User: The target is bacteriophage lambda head decoration protein D.

Target sequence: MSYERSTTIFGKEKTILELAEELFQNTTVKVKASDVPIENGKRILKAGTILSKEGKKVNDSSAYGVVYRDVNLTYSNVTETVLVTIFGFVKEAALPVAPSAEAKAAMKMIMFV

Starting binder: DEEELERMLEALLAAAEDPDSDRARPARLMLRQLRRFRRRAKRSSSKERRKFRRIFKWFKKIVKDMLQ

The predicted pose of the binder on its target:
């Protein structure tokens, strides 16, 4: 089973990071593919989705970081390792869901601009 | 700028050396990132100076909030 790869990205990468493409820190979070719903025939974990350490979509004080890039999980039925930004400068308007005050407070090393 | 950056590095190092603090691991991360920033800023052109000043301003805020 193949996953969609980011080989089609041109120029600067489409990311939620602002100002400094090299000044960020990612880590890995395990995400159960079945926890991401199918929409329009695809199972896409959108860049900027706020995750807990357990890999759940959250928007509260359990927030750990934001998904680094869109991840196509359409053909996965297992737990996948997903890149999550835990330090950086993130454009708030680019997130699929606006972060709550509680989520921002939990993600102390992310500056929402 | 360089004096303030050095003070930030010293504060981060002190926090990183405190094994009982919830801030030790985040401080080590920030110390690494701030050192990378300094190396990159030393090689920057005059065209990049405004960008590096803006990034430094954001670093200051993150470090201040983290160490409080």
């Amino acid at each position: 089973m193949s996953y969609e790869r980011s080989t089609t990205i041109f120029g600067k990468e489409k990311t939620i990071l602002e100002l400094a493409e090299e000044l960020f820190q990612n880590t890995t979070v395990k995400v159960k593919a079945s926890d991401v719903p199918i929409e329009n025939g695809k199972r896409i974990l959108k860049a900027g989705t706020i995750l807990s350490k357990e890999g759940k979509k959250v928007n509260d004080s359990s927030a750990y970081g934001v998904v680094y890039r869109d991840v196509n999980l359409t053909y996965s039925n297992v737990t996948e390792t997903v890149l999550v930004t835990i330090f950086g400068f993130v454009k708030e308007a680019a997130l699929p869901v606006a972060p709550s005050a509680e989520a921002k407070a939990a993600m102390k090393m992310i500056m929402f601009v | 700028d360089e004096e303030e950056l050095e003070r930030m590095l010293e504060a981060l190092l002190a926090a990183a050396e405190d094994p009982d603090s919830d801030r030790a691991r985040p401080a080590r991360l920030m110390l690494r990132q701030l050192r990378r920033f300094r190396r990159r800023a030393k090689r920057s052109s005059s065209k990049e100076r405004r960008k590096f000043r803006r990034i430094f301003k954001w670093f200051k805020k993150i470090v201040k909030d983290m160490l409080q």

Advisor: Every structure and binding outcome here is computed rather than measured.

User: The first step is M30P/R36Y/I55L/F59L. In the binder's second helix, Met30 packs on target Phe87 and Met109, and Arg36 grazes target Glu22. In its third, Ile55 meets target Leu19, and Phe59 target Leu23 and Phe87. After these edits, how well does it bind?

Advisor: Probably less well than the start, which remains the running best. No reliable pose emerges. Proline may disrupt the second helix, though the other edits could contribute.

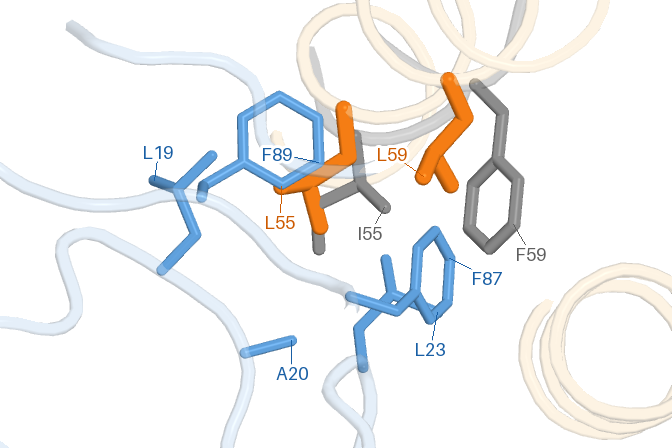
I55L/F59L near target Leu19, Leu23 and Phe87, with old side chains gray, new ones orange and target residues blue. Here and below, any dashes link polar atoms that lie close in one sampled model; the text goes by what most predictions agree on, which may be fewer bonds.

User: Binder Leu29 rests on target Gln25, Ile86, Phe87 and Met109, and Ile62 on target Phe89, Met109 and Met111. Would L29N/R36Q/I62M hurt binding?

Advisor: Yes, it's predicted to hurt, and the binder's placement is uncertain. Polar asparagine plausibly suits that greasy patch less than leucine does.

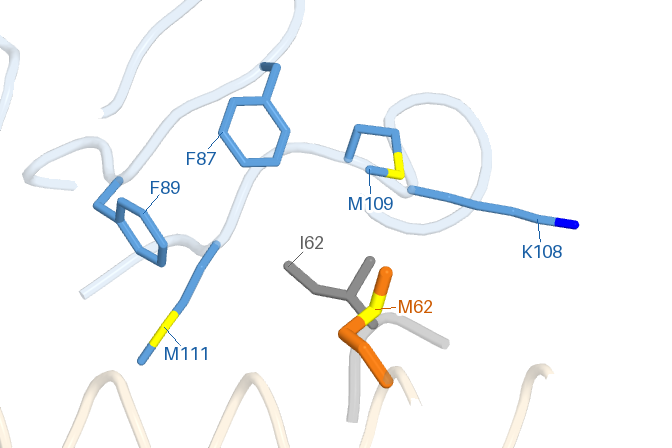
I62M beside target Phe87, Phe89, Met109 and Met111.

User: Binder Gln33 touches target Phe87, while Lys51 brushes target Leu19 alongside Ile55. Claim: Q33S/K51M/I55L and the running best bind about equally. True or false?

Advisor: False; the variant is predicted to bind worse. Serine may be too short to reach target Phe87, but there is no dependable pose to check.

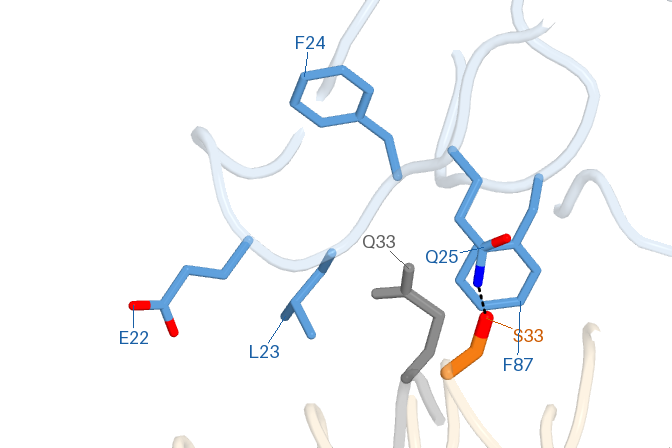
Q33S near target Leu23, Phe24 and Phe87.

User: Neither Ala41, in a binder loop, nor Asp65, in its third helix, steadily touches the target. Quick sanity check on A41K/D65R: gain, loss, or wash?

Advisor: A large predicted gain, making this the running best. Arg65 packs on target Lys108 and hydrogen-bonds to the backbone of target Lys108 and Ile110. Binder Trp58 also gains target Glu18, and Phe59 target Phe89. Lys41 makes no steady contact, so arginine's long reach and hydrogen-bond donors are the likelier explanation, though neither edit is tested alone.

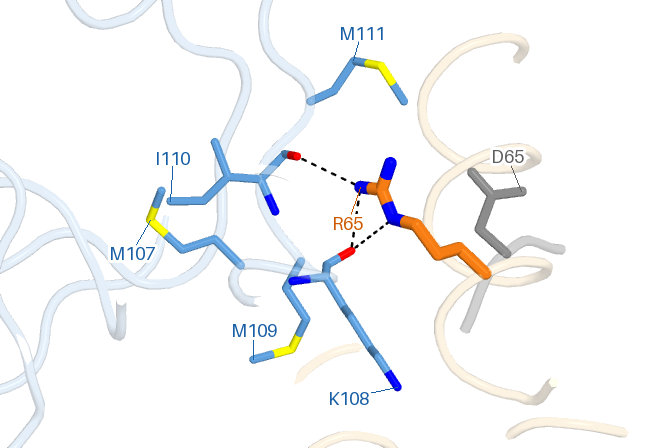
D65R beside target Lys108, Met109 and Ile110.

User: Binder Arg36 skims target Glu22 and Leu23, Phe37 packs on that leucine, and Arg65 holds those backbone bonds. After R36H/F37G/R65K, how well does it bind?

Advisor: Probably less well. The modelled pose changes, and none of the new residues keeps steady contact. Glycine gives up the ring's packing, and lysine may not reproduce arginine's bonding geometry.

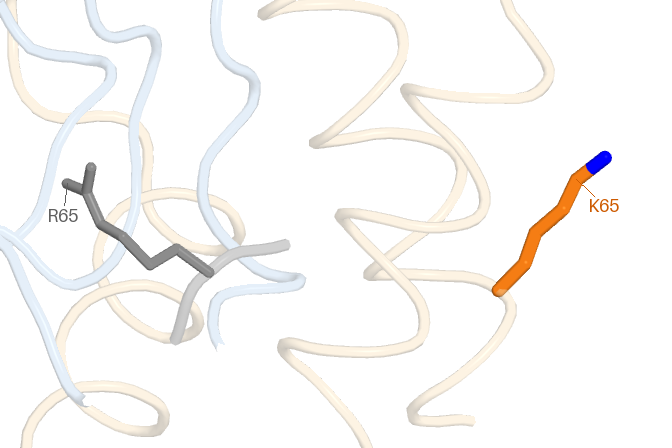
R65K, with the old binder laid onto the new pose and no target residue close enough to draw.

User: Binder Leu29 touches target Gln25, Phe87 and Met109, and Arg40 forms a salt bridge with target Glu22. Ile62 sits among target Phe87, Phe89, Met109 and Met111. Would L29V/R36K/R40T/I62L hurt?

Advisor: Yes, it's predicted to hurt badly, leaving no trustworthy pose. Threonine cannot form the salt bridge, and valine and leucine may fit the hydrophobic surface differently.

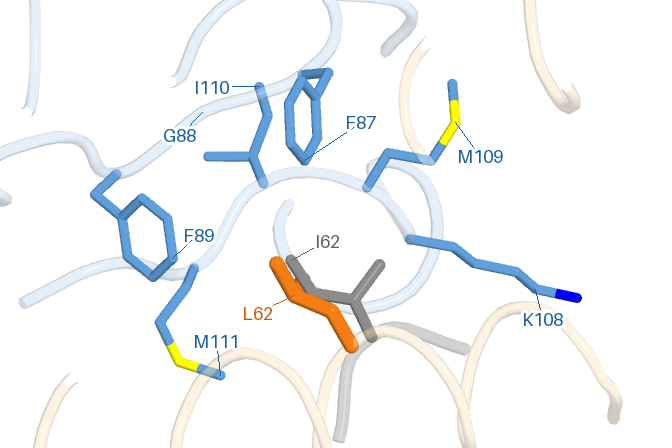
I62L among target Phe87, Phe89, Met109 and Met111.

User: R36P/I62V changes the binder's lightly touching Arg36 and that nestled Ile62. Claim: it binds about as well as the running best. True or false?

Advisor: False; predicted binding is far worse, with the placement unresolved. Proline could kink the second helix, while the smaller valine could leave a gap.

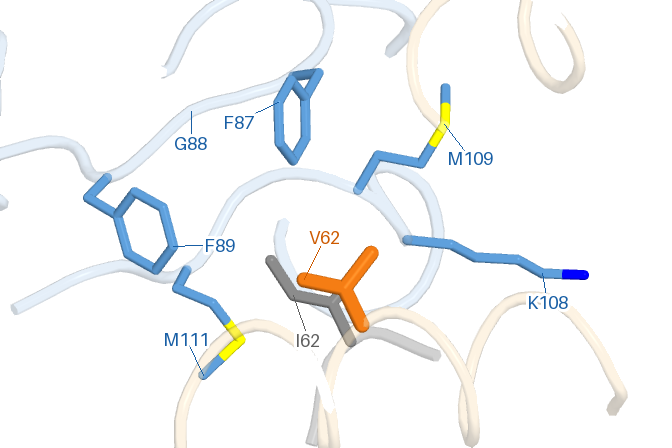
I62V near target Phe87, Phe89 and Met111.

User: Binder Gln33 bonds to target Phe24's backbone and touches target Phe87. Phe52 has no steady partner, and Trp58 covers target Glu18, Phe89, Met111 and Val113. Q33H/F52N/W58E: gain, loss, or wash?

Advisor: A large predicted loss, without a credible pose. One suspect is glutamate, which would put a negative charge against hydrophobic residues and near target Glu18.

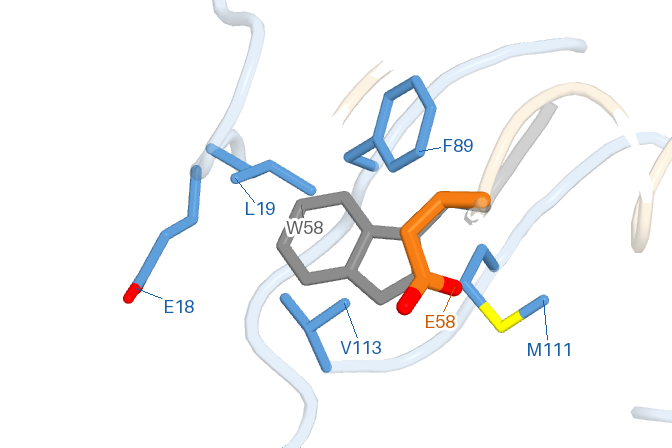
W58E near target Glu18, Phe89, Met111 and Val113.

User: Binder Met30 lies on target Phe87 and Met109, Arg40 pairs with target Glu22, Lys61 leans on target Met111, and Ile62 fills its hydrophobic site. After M30N/R40M/K61Y/I62F, how well does it bind?

Advisor: Probably far less well, and no convincing arrangement appears. Phenylalanine might crowd the site, while the other edits sacrifice a greasy side chain and a salt bridge.

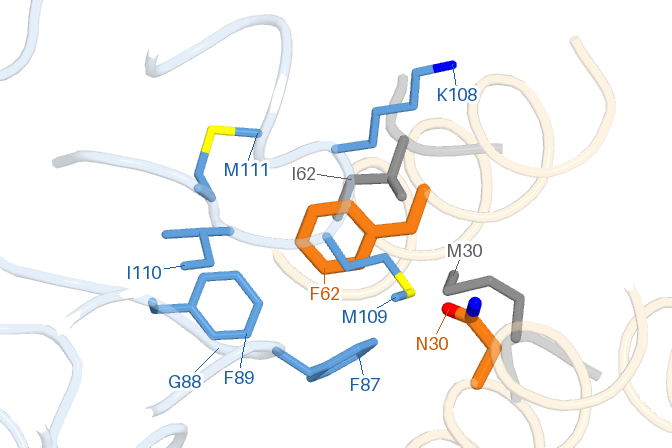
I62F/M30N near target Phe87, Phe89 and Met109.

User: In the binder's second helix, Asp22 has no steady contact and Pro26 touches target Met109. Phe59 meets target Leu23, Phe87 and Phe89. Would D22E/P26A/F59M hurt?

Advisor: No, it should help greatly, and it becomes the running best. The pose shifts. Binder Glu22 makes a backbone hydrogen bond to target Gln25, hydrogen-bonds to target Tyr64, and packs on that tyrosine and target Ile86. Ala26 meets target Phe87, while Met59 keeps only target Leu23.

Binder Gln33 also reaches target Leu23, though Leu29 and Met30 leave target Met109 and Leu29 leaves target Gln25. Glutamate's extra length and a proline-free helix may allow better seating, but the credit cannot be divided.

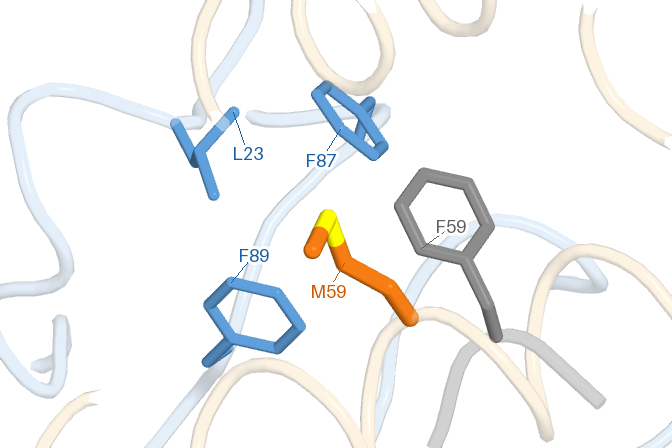
F59M beside target Leu23, Phe87 and Phe89.

User: Binder Asp20 has no steady partner, Arg23 grazes target Met109, and Arg25 packs on target Gln25. Trp58 still spans target Glu18, Phe89, Met111 and Val113. Claim: D20H/R23M/R25T/W58I binds about as well as the running best. True or false?

Advisor: False; it's predicted to bind worse. The first three positions keep much the same contacts, but Ile58 retains only target Phe89 and Met111, and Ile62 loses target Phe89. New links from binder Gln33 to target Glu22 and Arg54 to target Ile16 apparently don't compensate. Isoleucine may cover too little surface.

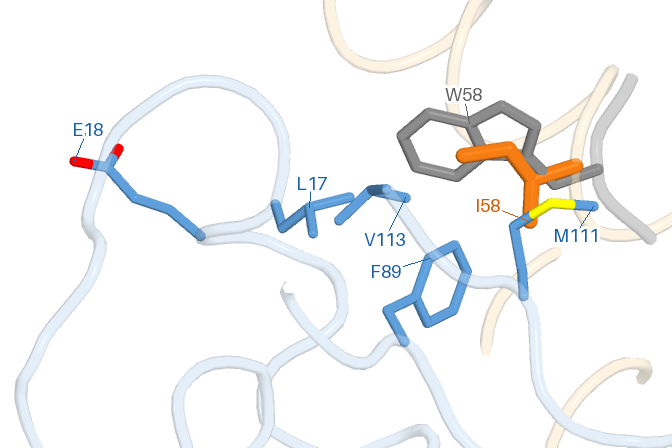
W58I near target Phe89, Met111 and Val113.

User: In the binder's third helix, Trp58 and Ile62 share target Phe89 and Met111, Met59 touches target Leu23, and Arg65 bonds to target backbone. W58I/M59Y/I62D/R65S: gain, loss, or wash?

Advisor: A heavy predicted loss, with no reliable pose. Aspartate would bury a charge in a hydrophobic site, and serine probably cannot reach the backbone.

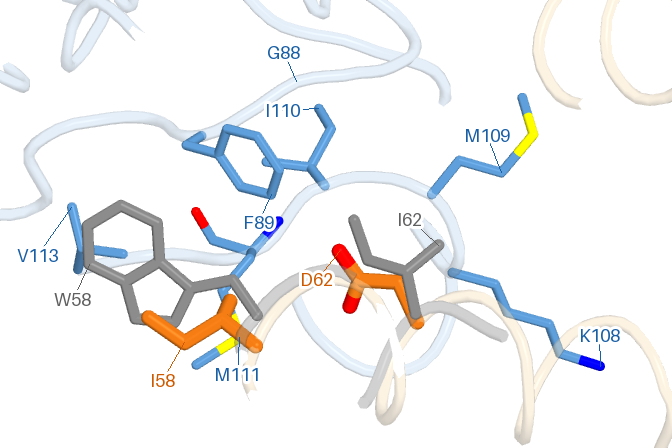
I62D/W58I laid onto the earlier design's pose, near target Phe89, Met109 and Met111.

User: Binder Arg54 forms a salt bridge with target Glu18, and Met59 rests on target Leu23. After R54E/M59P, how well does it bind?

Advisor: Probably much less well, and its position is uncertain. The charge reversal could repel target Glu18, and proline could distort the third helix.

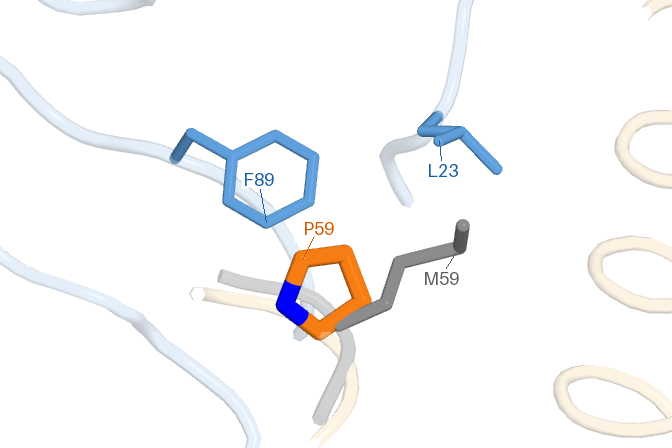
M59P laid onto the earlier design's pose, near target Leu23 and Phe89.

User: Binder Trp58 and Lys61 both pack on target Met111. Would W58I/K61N hurt?

Advisor: Yes, it's predicted to hurt considerably. Asn61 still touches target Met111, but Ile62 loses it, and Ile58 again misses target Glu18 and Val113. Shrinking both side chains may loosen this patch.

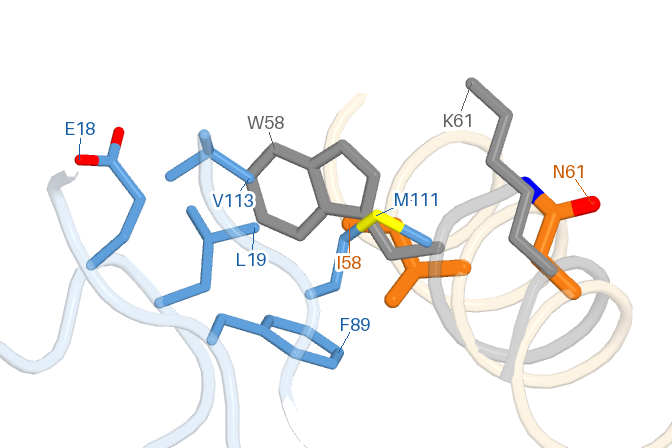
W58I/K61N beside target Phe89, Met111 and Val113.

User: Binder Met30 touches target Phe87, Lys51 forms a salt bridge with target Glu21, and Ile62 occupies its usual site. Claim: M30Q/K51A/I62M and the running best bind about equally. True or false?

Advisor: False; the variant is predicted to bind far worse. Gln30 and Met62 keep their predecessors' partners, while Ala51 loses the bridge and only brushes target Thr15, Ile16 and Leu19. That loss or poorer packing may matter, but contacts alone don't explain so large a drop.

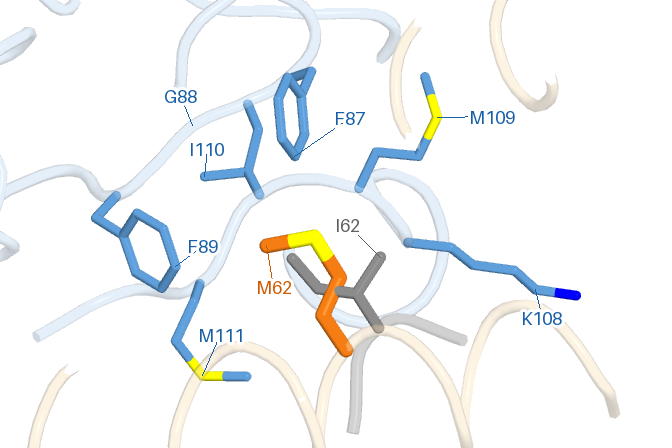
I62M among target Phe87, Phe89, Met109 and Met111.

User: Binder Ala26 and Leu29 pack on target Phe87, Ile55 on target Phe89, and Met59 on target Leu23. A26G/L29I/I55L/M59F: gain, loss, or wash?

Advisor: A large predicted loss. Gly26 trades its packing for a backbone bond to target Gln25, and binder Glu22 loses its own bond there. Ile29 adds target Tyr3, Leu55 adds target Leu23, and Phe59 moves to target Phe89. Glycine may weaken the helix, and the added contacts need not mean a better fit.

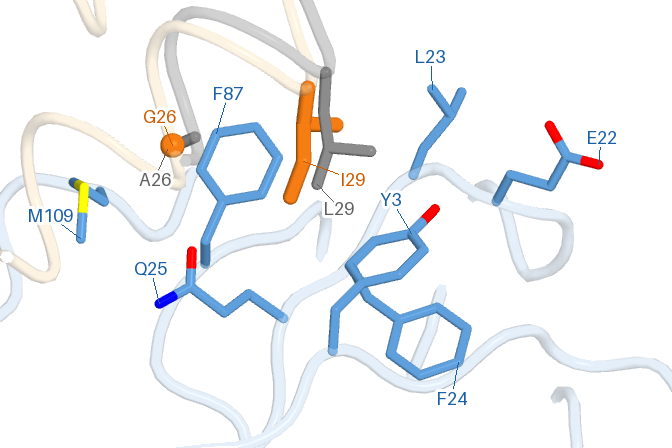
L29I/A26G near target Tyr3, Gln25 and Phe87.

User: Binder Lys51 pairs with target Glu21, and Trp58 covers target Glu18, Phe89, Met111 and Val113. Phe52 and Lys64 lack steady contacts. After K51R/F52D/W58Y/K64R, how well does it bind?

Advisor: Probably better, making it the running best. Tyr58 exchanges target Glu18 for Leu19 and keeps the rest, including the valine that isoleucine missed. Arg51 also packs on target Leu19, giving up the salt bridge, so that bridge seems dispensable. Asp52 and Arg64 find no steady partner, and Arg65 loses its bond to target Lys108. Better coverage of target Leu19 may explain the gain, though no edit is isolated.

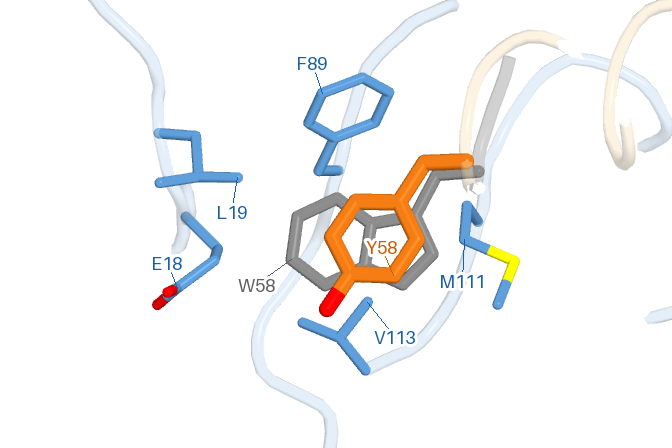
W58Y beside target Leu19, Phe89, Met111 and Val113.

User: Glu2, in the binder's first helix, and Lys60, in its third, have no steady target contact. Would E2D/K60R hurt?

Advisor: No, likely no real effect, so the running best stands. Both edits preserve charge, and neither new residue engages the target.

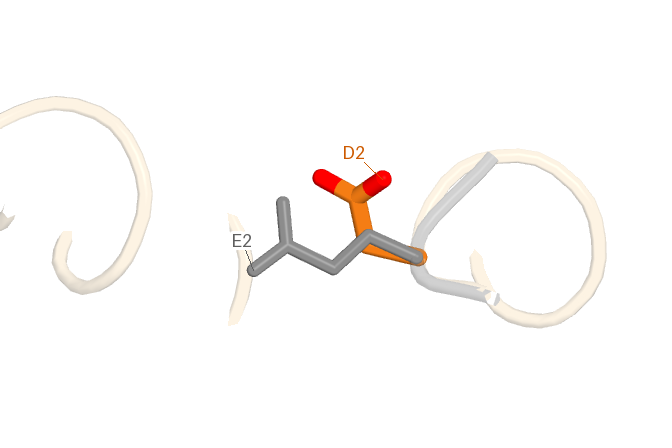
E2D, with no target residue close enough to draw.

User: Which design is best overall, and what does this target want?

Advisor: The best carries A41K/D65R, D22E/P26A/F59M and K51R/F52D/W58Y/K64R. It is predicted to bind far better than the start, with a confidently modelled interface.

Final binder: DEEELERMLEALLAAAEDPDSERARAARLMLRQLRRFRRRKKRSSSKERRRDRRIFKYMKKIVRRMLQ

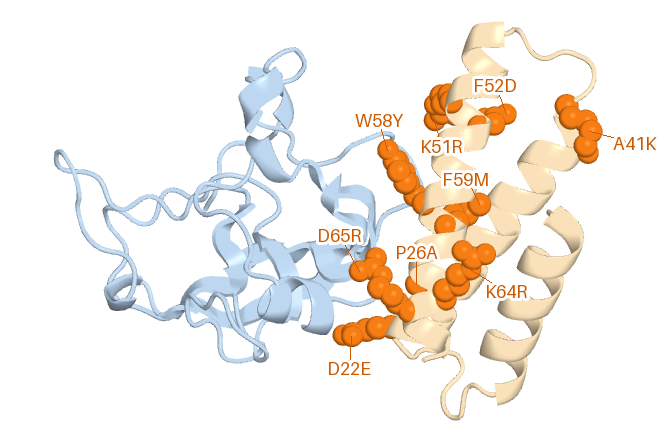
The whole final complex, with the target pale blue, the binder pale orange and side chains that differ from the start as orange spheres.

The predictions favor two binder helices covering a hydrophobic surface. Ala26, Leu29 and Met30 gather on target Phe87. Ile62 sits among target Phe87, Phe89, Met109 and Met111, and every variant replacing it fares worse, though always with other edits. Position 58 appears to need an aromatic ring reaching target Val113. Ile55 covers target Leu19 and Phe89, Met59 and Gln33 meet target Leu23, and Met66 meets target Met109.

Around the edge, they favor long polar side chains: binder Glu22 at target Tyr64 and Gln25, Arg65 at target Ile110's backbone, Arg54 and Arg36 opposite target Glu18 and Glu22 respectively, and Arg51 and Lys61 packing on target Leu19 and Met111 respectively.

Since the edits come in groups, the cautions are inferences: avoid proline or glycine within the contacting helices, acidic residues at binder positions 54, 58 and 62, and short replacements for the long side chains at the edge.